Designing a minibinder against a TfoX N-terminal domain

A phenylalanine carried on a loop is the landmark of this site on a TfoX N-terminal domain-containing protein from Actinomycetota. The binder has 63 residues and approaches it with two helices joined by a loop. Every structure and outcome here is a model's prediction of the interface, not a laboratory finding.

Target: MDLPKHSDEAKERFRSLVTPAPGVEVRPMFGSVGAFVNGTMFAGLFGADVGVKLDEAGLEELRALPGSGPFGPEGRPMGGWLSLPAELDDTARSAWVDRARDHVATLPPKVRKPKRQAPRRPERA

Starting binder: PKLTKKVLKQIWEKALVEYMENHVEIMGKKFDIDKMSEKQTKEGDMKVLKEIIEKYIKEYLNQ

Computed backbone of the complex, before any changes:
Amino acid sequence: MDLPKHSDEAKERFRSLVTPAPGVEVRPMFGSVGAFVNGTMFAGLFGADVGVKLDEAGLEELRALPGSGPFGPEGRPMGGWLSLPAELDDTARSAWVDRARDHVATLPPKVRKPKRQAPRRPERA
Amino acid sequence: PKLTKKVLKQIWEKALVEYMENHVEIMGKKFDIDKMSEKQTKEGDMKVLKEIIEKYIKEYLNQ
Repeated sequence: MDLPKHSDEAKERFRSLVTPAPGVEVRPMFGSVGAFVNGTMFAGLFGADVGVKLDEAGLEELRALPGSGPFGPEGRPMGGWLSLPAELDDTARSAWVDRARDHVATLPPKVRKPKRQAPRRPERA
Repeated sequence: PKLTKKVLKQIWEKALVEYMENHVEIMGKKFDIDKMSEKQTKEGDMKVLKEIIEKYIKEYLNQ
């Protein structure tokens, strides 16, 4: 019944994959890290795996990549999640993490506190 | 019903998944998570996970 151990290097690399945005937080979790949007986790570090929560289309695309796999405890893989292939570079990993954020941001929030959002002002040429 | 090693592993994994999927909601009900240090967060994580495991053990034994 042991949780995986996580190096500081692995945690800092994971933090670098998460694009800063309103409503997005990276929080410590069991000596690891998770990324949350509006209180719902969309990416996390578990053991050596970076996992992402995706819609069905995203899961189909990721599952087709060699080296993807289940995410979470071995006996109870988390539904709606897959681990990223270890061979992806950080740019590709961040793109999958961004896609997961966008998917999860459409889901009902799971936070106790109300969201506080500044008005968004897109930069335009 | 017996608490075998296999059953305890299943309970542990179920509790861990539930907590990972609902981390902010569960912690936010018990703590002011925006004001917790990293050390306090780790201690709270372990406390809450233990409580979830104990709940599932009780449910299992009361079948």

The landmark is the target's Phe30, which both binder helices touch. Each mutant is made from the current lead, initially the starting binder, and compared with it. Edits always refer to the binder.

We begin with E13L + M20Y + G28D. In the first helix, Glu13 lies against target Pro73 and Gly75, hydrogen-bonding to the Gly75 backbone. Met20 touches target Phe46 and Met78, and Gly28 grazes target Arg112. Versus the current lead, this mutant is predicted to be the weaker binder. Tyr20 reaches more of the target and Asp28 pairs with target Lys115, but Leu13 cannot make the hydrogen bond. No single edit can be blamed.

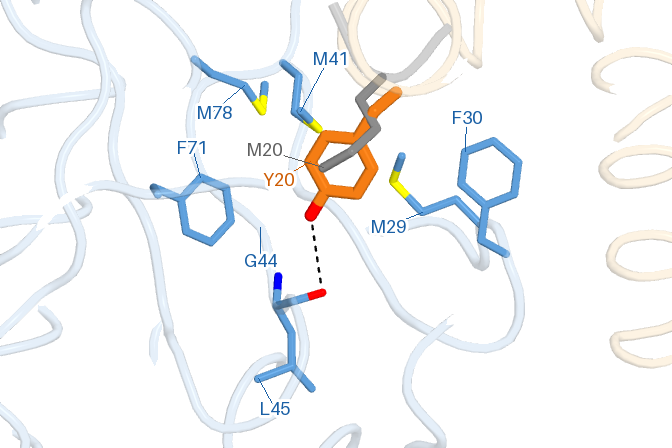
M20Y near target Met29, Phe30, Met41, Phe71 and Met78, with the old side chain gray, the new one orange and the target's residues blue. These views use one predicted model apiece and draw its polar contacts as dashes; the text goes by what most predictions agree on, which may be fewer bonds.

In W12M + D34Q, Trp12 starts against target Met1 and Leu3, while Asp34, in the binder's loop, forms a salt bridge with target Arg27 near the like-charged target Glu25. Predicted binding strength is lower than for the current lead. Met12 keeps only Met1, and neutral Gln34 gives up the salt bridge. Either loss could matter.

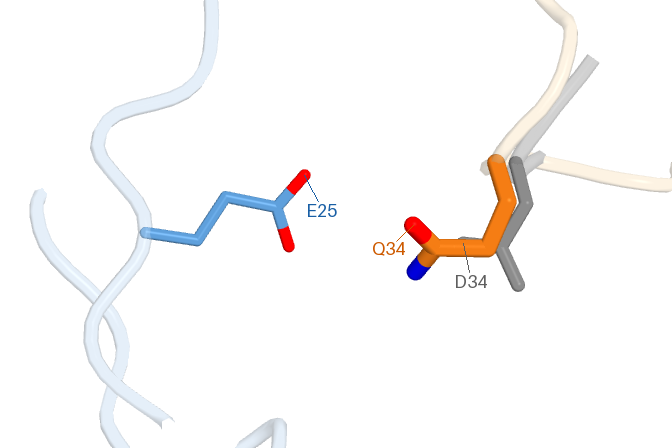
D34Q near target Glu25, with the old binder laid onto the new pose.

E13I changes only the glutamate bonded to target Gly75. The prediction is a worse binder. Ile13 touches target Pro73 and Arg76 but has no polar side chain for that bond, and the binder's Lys14 and Val17 lose contacts with the same target loop. A branched hydrocarbon seems a poor partner for this stretch of backbone.

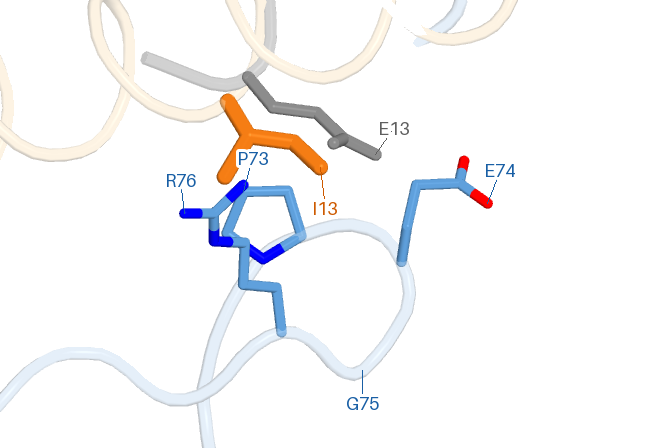
E13I beside target Pro73, Glu74, Gly75 and Arg76.

Next is V24I + K42F. Val24, in the first helix, rests on target Phe36 and Gly39; Lys42, in the second, has no lasting contact. For predicted binding, the pair is beneficial, and it becomes the current lead. Ile24 additionally reaches target Arg27 and Arg112, while Phe42 settles against target Phe30 and Gly31. Added nonpolar packing probably helps, though the two contributions are not separated.

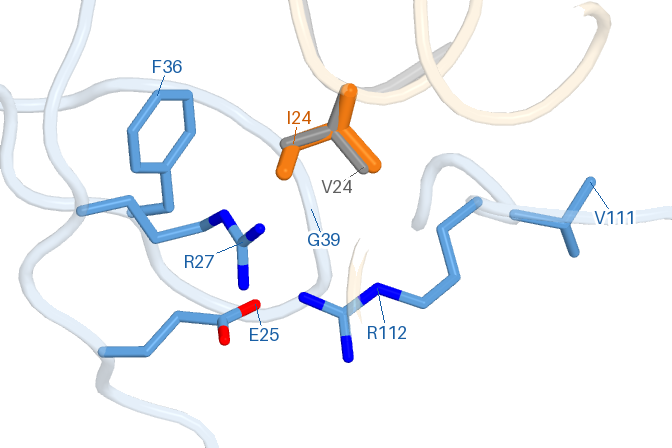
V24I near target Arg27, Phe36, Gly39 and Arg112.

I24L swaps the isoleucine touching target Arg27, Phe36, Gly39 and Arg112 for its isomer. In the model, the binder holds the target about as firmly, so the lead is unchanged. Leu24 keeps all those partners except Arg112, suggesting that the exact branching matters little.

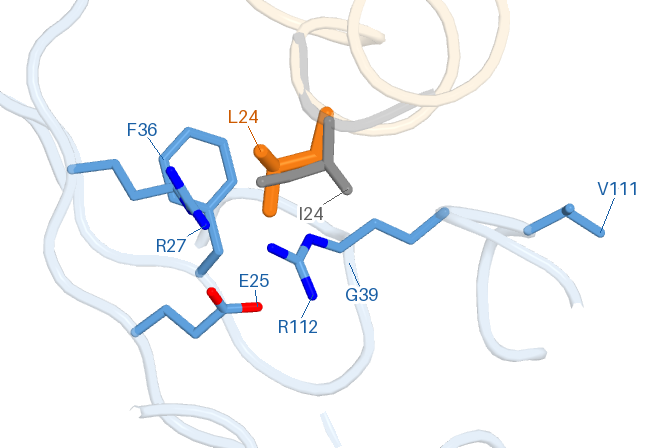
I24L near target Arg27, Phe36, Gly39 and Arg112.

E13P + D45N alters Glu13, bonded to target Gly75, and Asp45 of the second helix, which touches target Met29 and Phe30 and hydrogen-bonds to the Phe30 backbone. This mutant is predicted to be much the weaker binder. The model cannot place it reliably, so new contacts are unknown. Proline may disrupt the first helix, and asparagine removes a charge that could strengthen the backbone bond.

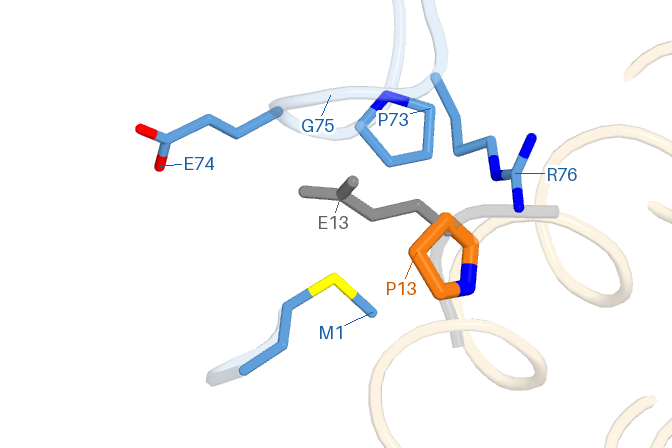
E13P with target Met1, Pro73, Glu74, Gly75 and Arg76.

Consider L16Q + I33G. Leu16 sits among target Leu3, Phe30, Phe46 and Pro73. Ile33, in the binder's loop, touches target Arg27 and Arg112 and bonds to Arg27 through its own backbone. Computed binding strength falls far below the current lead's. Gln16 retains only Phe46 and Pro73, Gly33 makes no stable contact, and neighboring Asp34 loses its salt bridges to both arginines. A polar group in an oily patch and a looser loop are both plausible costs.

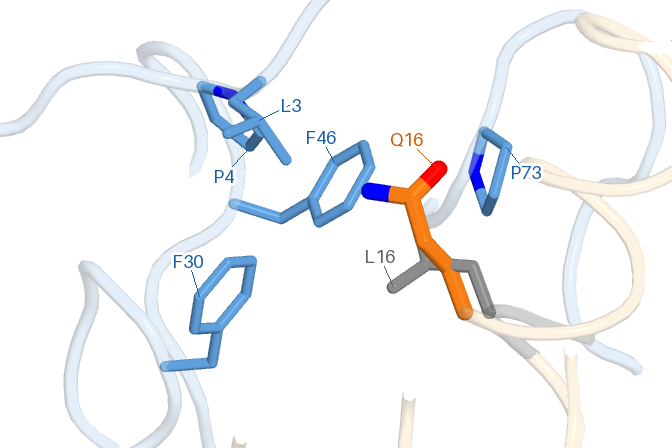
L16Q among target Leu3, Pro4, Phe30, Phe46 and Pro73.

I24E puts a charge where isoleucine meets target Phe36, Gly39 and the two arginines. The model gives a worse binder. Glu24 gains a salt bridge with target Arg27, but approaches the negative target Glu25, and binder Ile33 loses its backbone bond to Arg27. The new ion pair apparently cannot repay these costs.

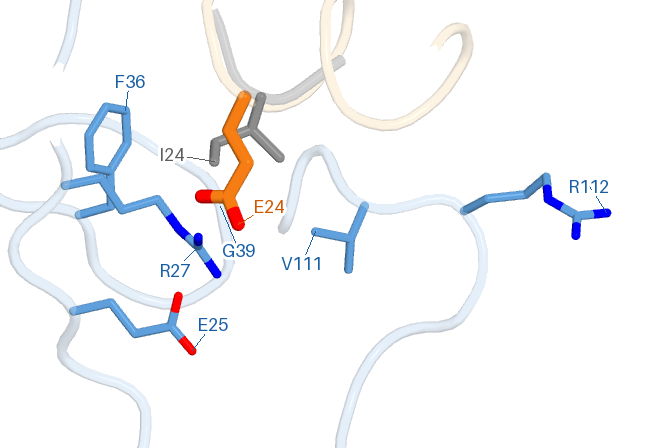
I24E near target Glu25, Arg27, Phe36 and Gly39.

E13M + D34P replaces two acids: Glu13, bonded to target Gly75, and Asp34, paired with target Arg27 and Arg112. For predicted binding, this is strongly detrimental. Met13 touches target Pro73, Glu74 and Arg76 without the hydrogen bond. Pro34 finds no lasting partner, and binder Ile33 also loses its bond to Arg27. Weakening two polar anchors at once may explain the size of the drop.

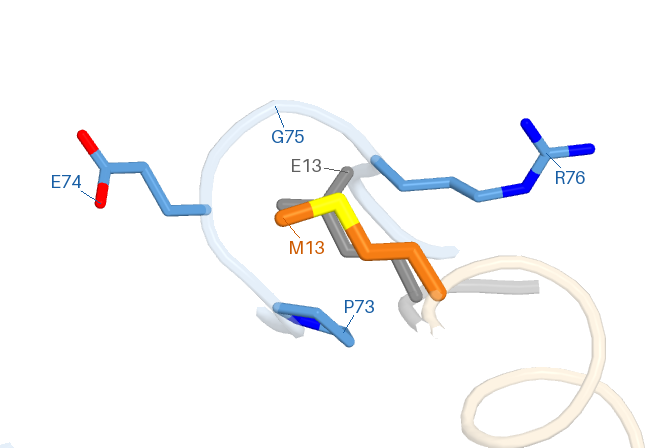
E13M beside target Pro73, Glu74, Gly75 and Arg76.

D45R reverses the charge of the aspartate bonded to the backbone of target Phe30. The binder is expected to hold the target far less firmly. No trustworthy pose emerges, but chemistry offers a likely reason: a carboxylate can accept a hydrogen bond from a backbone NH, whereas the bulkier arginine side chain is a donor.

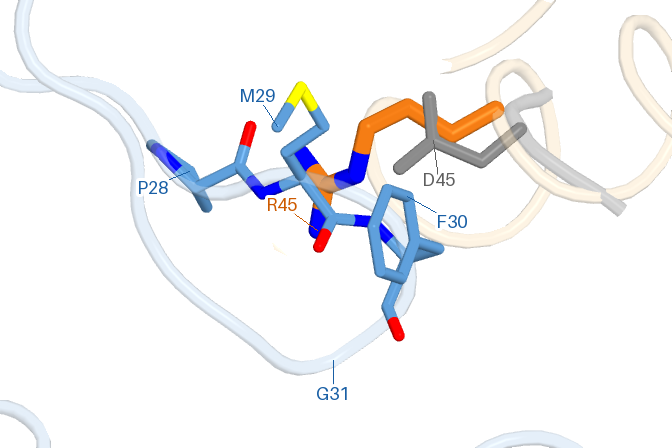
D45R laid onto the earlier design's pose, near target Pro28, Met29, Phe30 and Gly31.

In E13W + G28W + D34Q, the outgoing residues are Glu13 at target Gly75, Gly28 brushing target Arg112 and Lys113, and Asp34 at target Arg27 and Arg112. Versus the current lead, this is predicted to be a far weaker binder. Its placement is too uncertain to read. Added bulk and the removal of both acids could each contribute.

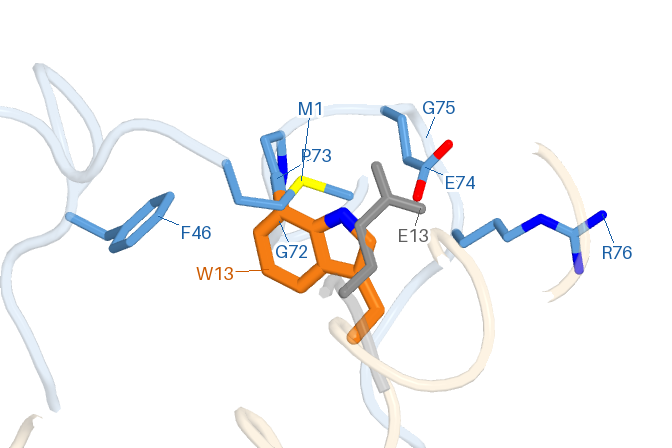
E13W with target Phe46, Pro73, Glu74, Gly75 and Arg76.

W12K + I33D + F42Q makes three nonpolar positions polar. Trp12 covers target Met1, Asp2 and Leu3, Ile33 lies on target Arg27 and Arg112, and Phe42 meets target Phe30 and Gly31. Modelled binding strength is far lower. Lys12 keeps only Met1, while Gln42 retains both neighbors. Asp33 forms salt bridges with both arginines, but binder Asp34 loses its own to Arg27. The new charges seem insufficient to replace the nonpolar packing.

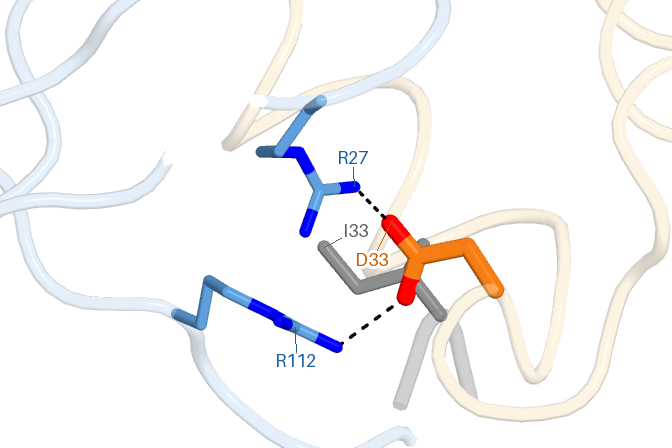
I33D with target Arg27 and Arg112.

E13Y exchanges the glutamate at target Pro73, Gly75 and Arg76 for an aromatic residue. The predicted result is a worse binder. Tyr13 hydrogen-bonds to the backbones of target Arg76, Pro77 and Met78, yet the Gly75 bond disappears and binder Lys14 and Val17 lose contacts, as with isoleucine. The glutamate probably suits the way this target loop lies along the helix.

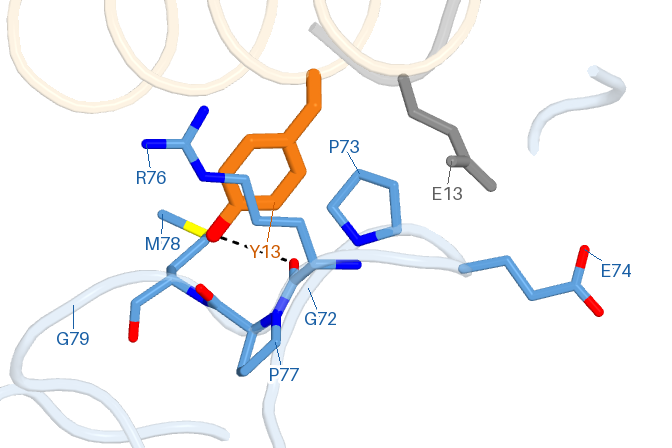
E13Y beside target Pro73, Arg76, Pro77 and Met78.

I24L + E38L changes Ile24, on target Phe36 and Gly39, and Glu38, which sits in the second helix against target Pro28. For computed binding, the pair is highly detrimental, and it yields no dependable pose. Since I24L alone is about neutral, suspicion falls on E38L, although the lone Pro28 contact does not explain so large an effect.

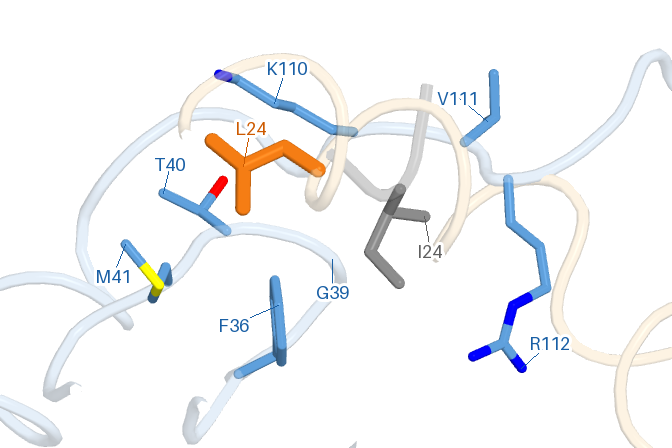
I24L laid onto the earlier design's pose, near target Phe36, Gly39, Met41 and Arg112.

Now take H23N + I24L + D45E. His23, in the first helix, touches target Met29 and Phe36, Ile24 also lies on Phe36, and Asp45 bonds to the target's Phe30 backbone. The binder is predicted to hold the target more firmly, and all three edits pass into the current lead. Asn23 and Leu24 stay on Phe36, and Glu45 preserves the backbone bond, consistent with an acid suiting that spot. A few contacts are lost overall, so the contacts do not explain the gain, and no single edit earns the credit.

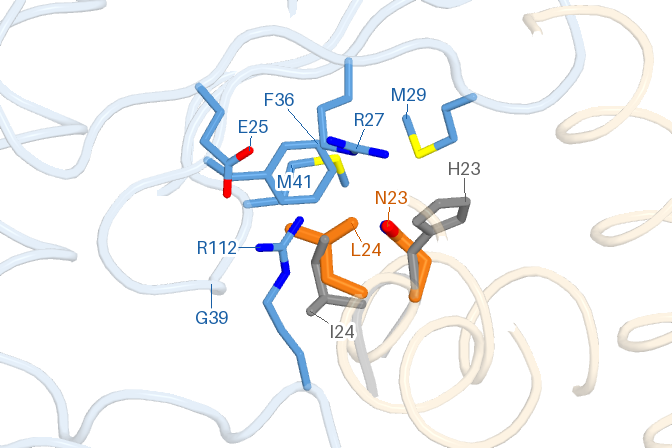
I24L and H23N near target Arg27, Met29, Phe36 and Gly39.

M20F replaces the methionine lying against target Phe46 and Met78. Versus the current lead, it is predicted to be the weaker binder. Phe20 keeps both partners and adds target Met29, Phe30 and Met41. As with tyrosine earlier, more contacts do not ensure a better design; a rigid ring may fit this patch less comfortably than a flexible chain.

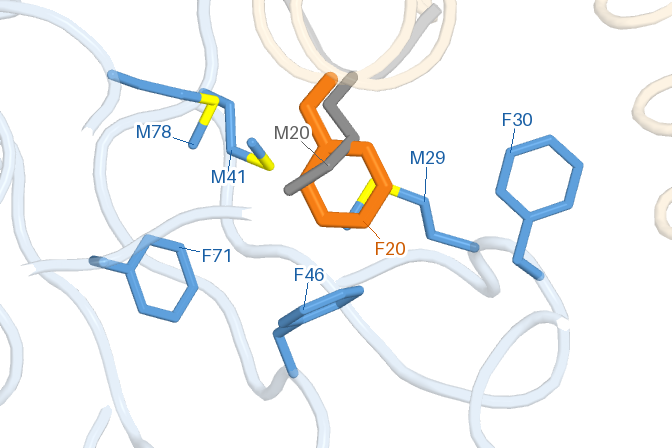
M20F among target Met29, Phe30, Met41, Phe46 and Met78.

Y19A trims a first-helix tyrosine that leans on target Phe30. Predicted binding strength is far higher, and the mutant becomes the current lead. Ala19 still touches Phe30, binder Met20 now reaches target Met29 and Phe30, and binder Lys9 meets target Met1. Removing the ring may let the helix sit closer, and alanine itself favors helices.

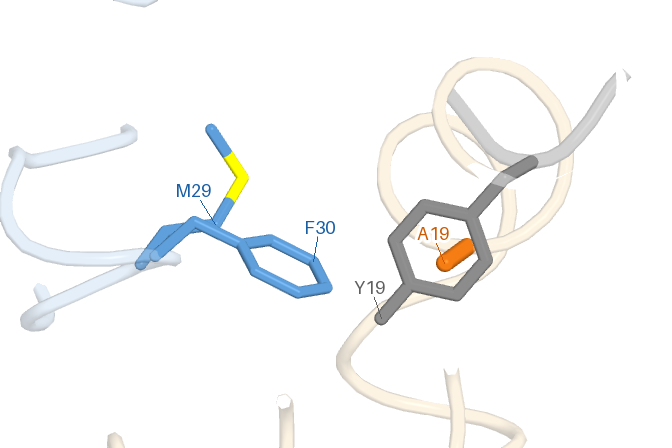
Y19A beside target Met29 and Phe30.

This is the best design overall, with a confidently modelled interface and much stronger predicted binding than the start. It carries Y19A + H23N + V24L + K42F + D45E.

Final binder: PKLTKKVLKQIWEKALVEAMENNLEIMGKKFDIDKMSEKQTFEGEMKVLKEIIEKYIKEYLNQ

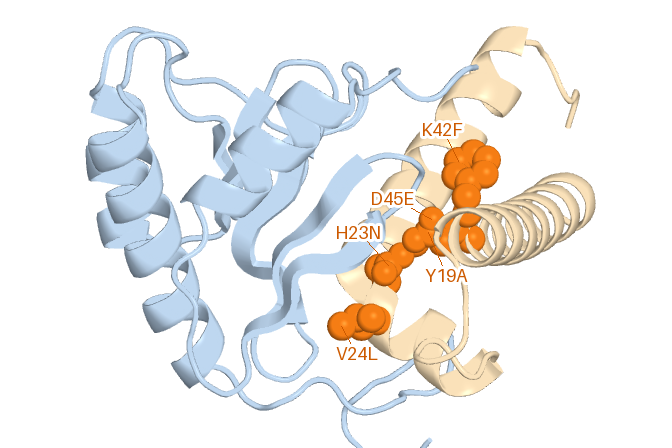
The whole final complex, with the target pale blue, the binder pale orange and side chains that differ from the start as orange spheres.

The predictions favor a close, largely nonpolar fit around target Phe30, supplied by binder Leu16, Met20, Phe42, Met46 and Leu49, with a small residue at position 19. Binder position 24 suits isoleucine or leucine against target Phe36, and Trp12 covers the target's N-terminus. The favored polar anchors are binder Glu13 at the target's Gly75 backbone, an acid at position 45 for the Phe30 backbone, and Asp34, beside Ile33, at target Arg27. Binder Glu38, which ends up paired with target Lys11, also seems worth keeping. The evidence for positions 12, 16, 33, 34, 38 and 42 comes only from combined edits.

The predictions disfavor replacing binder Glu13 with nonpolar or aromatic residues, large rings at positions 19 and 20, an acid at 24, arginine at 45, and probably glycine at 33 or proline at 34. Here, preserving backbone hydrogen bonds and matching side-chain size appear to count for more than adding contacts.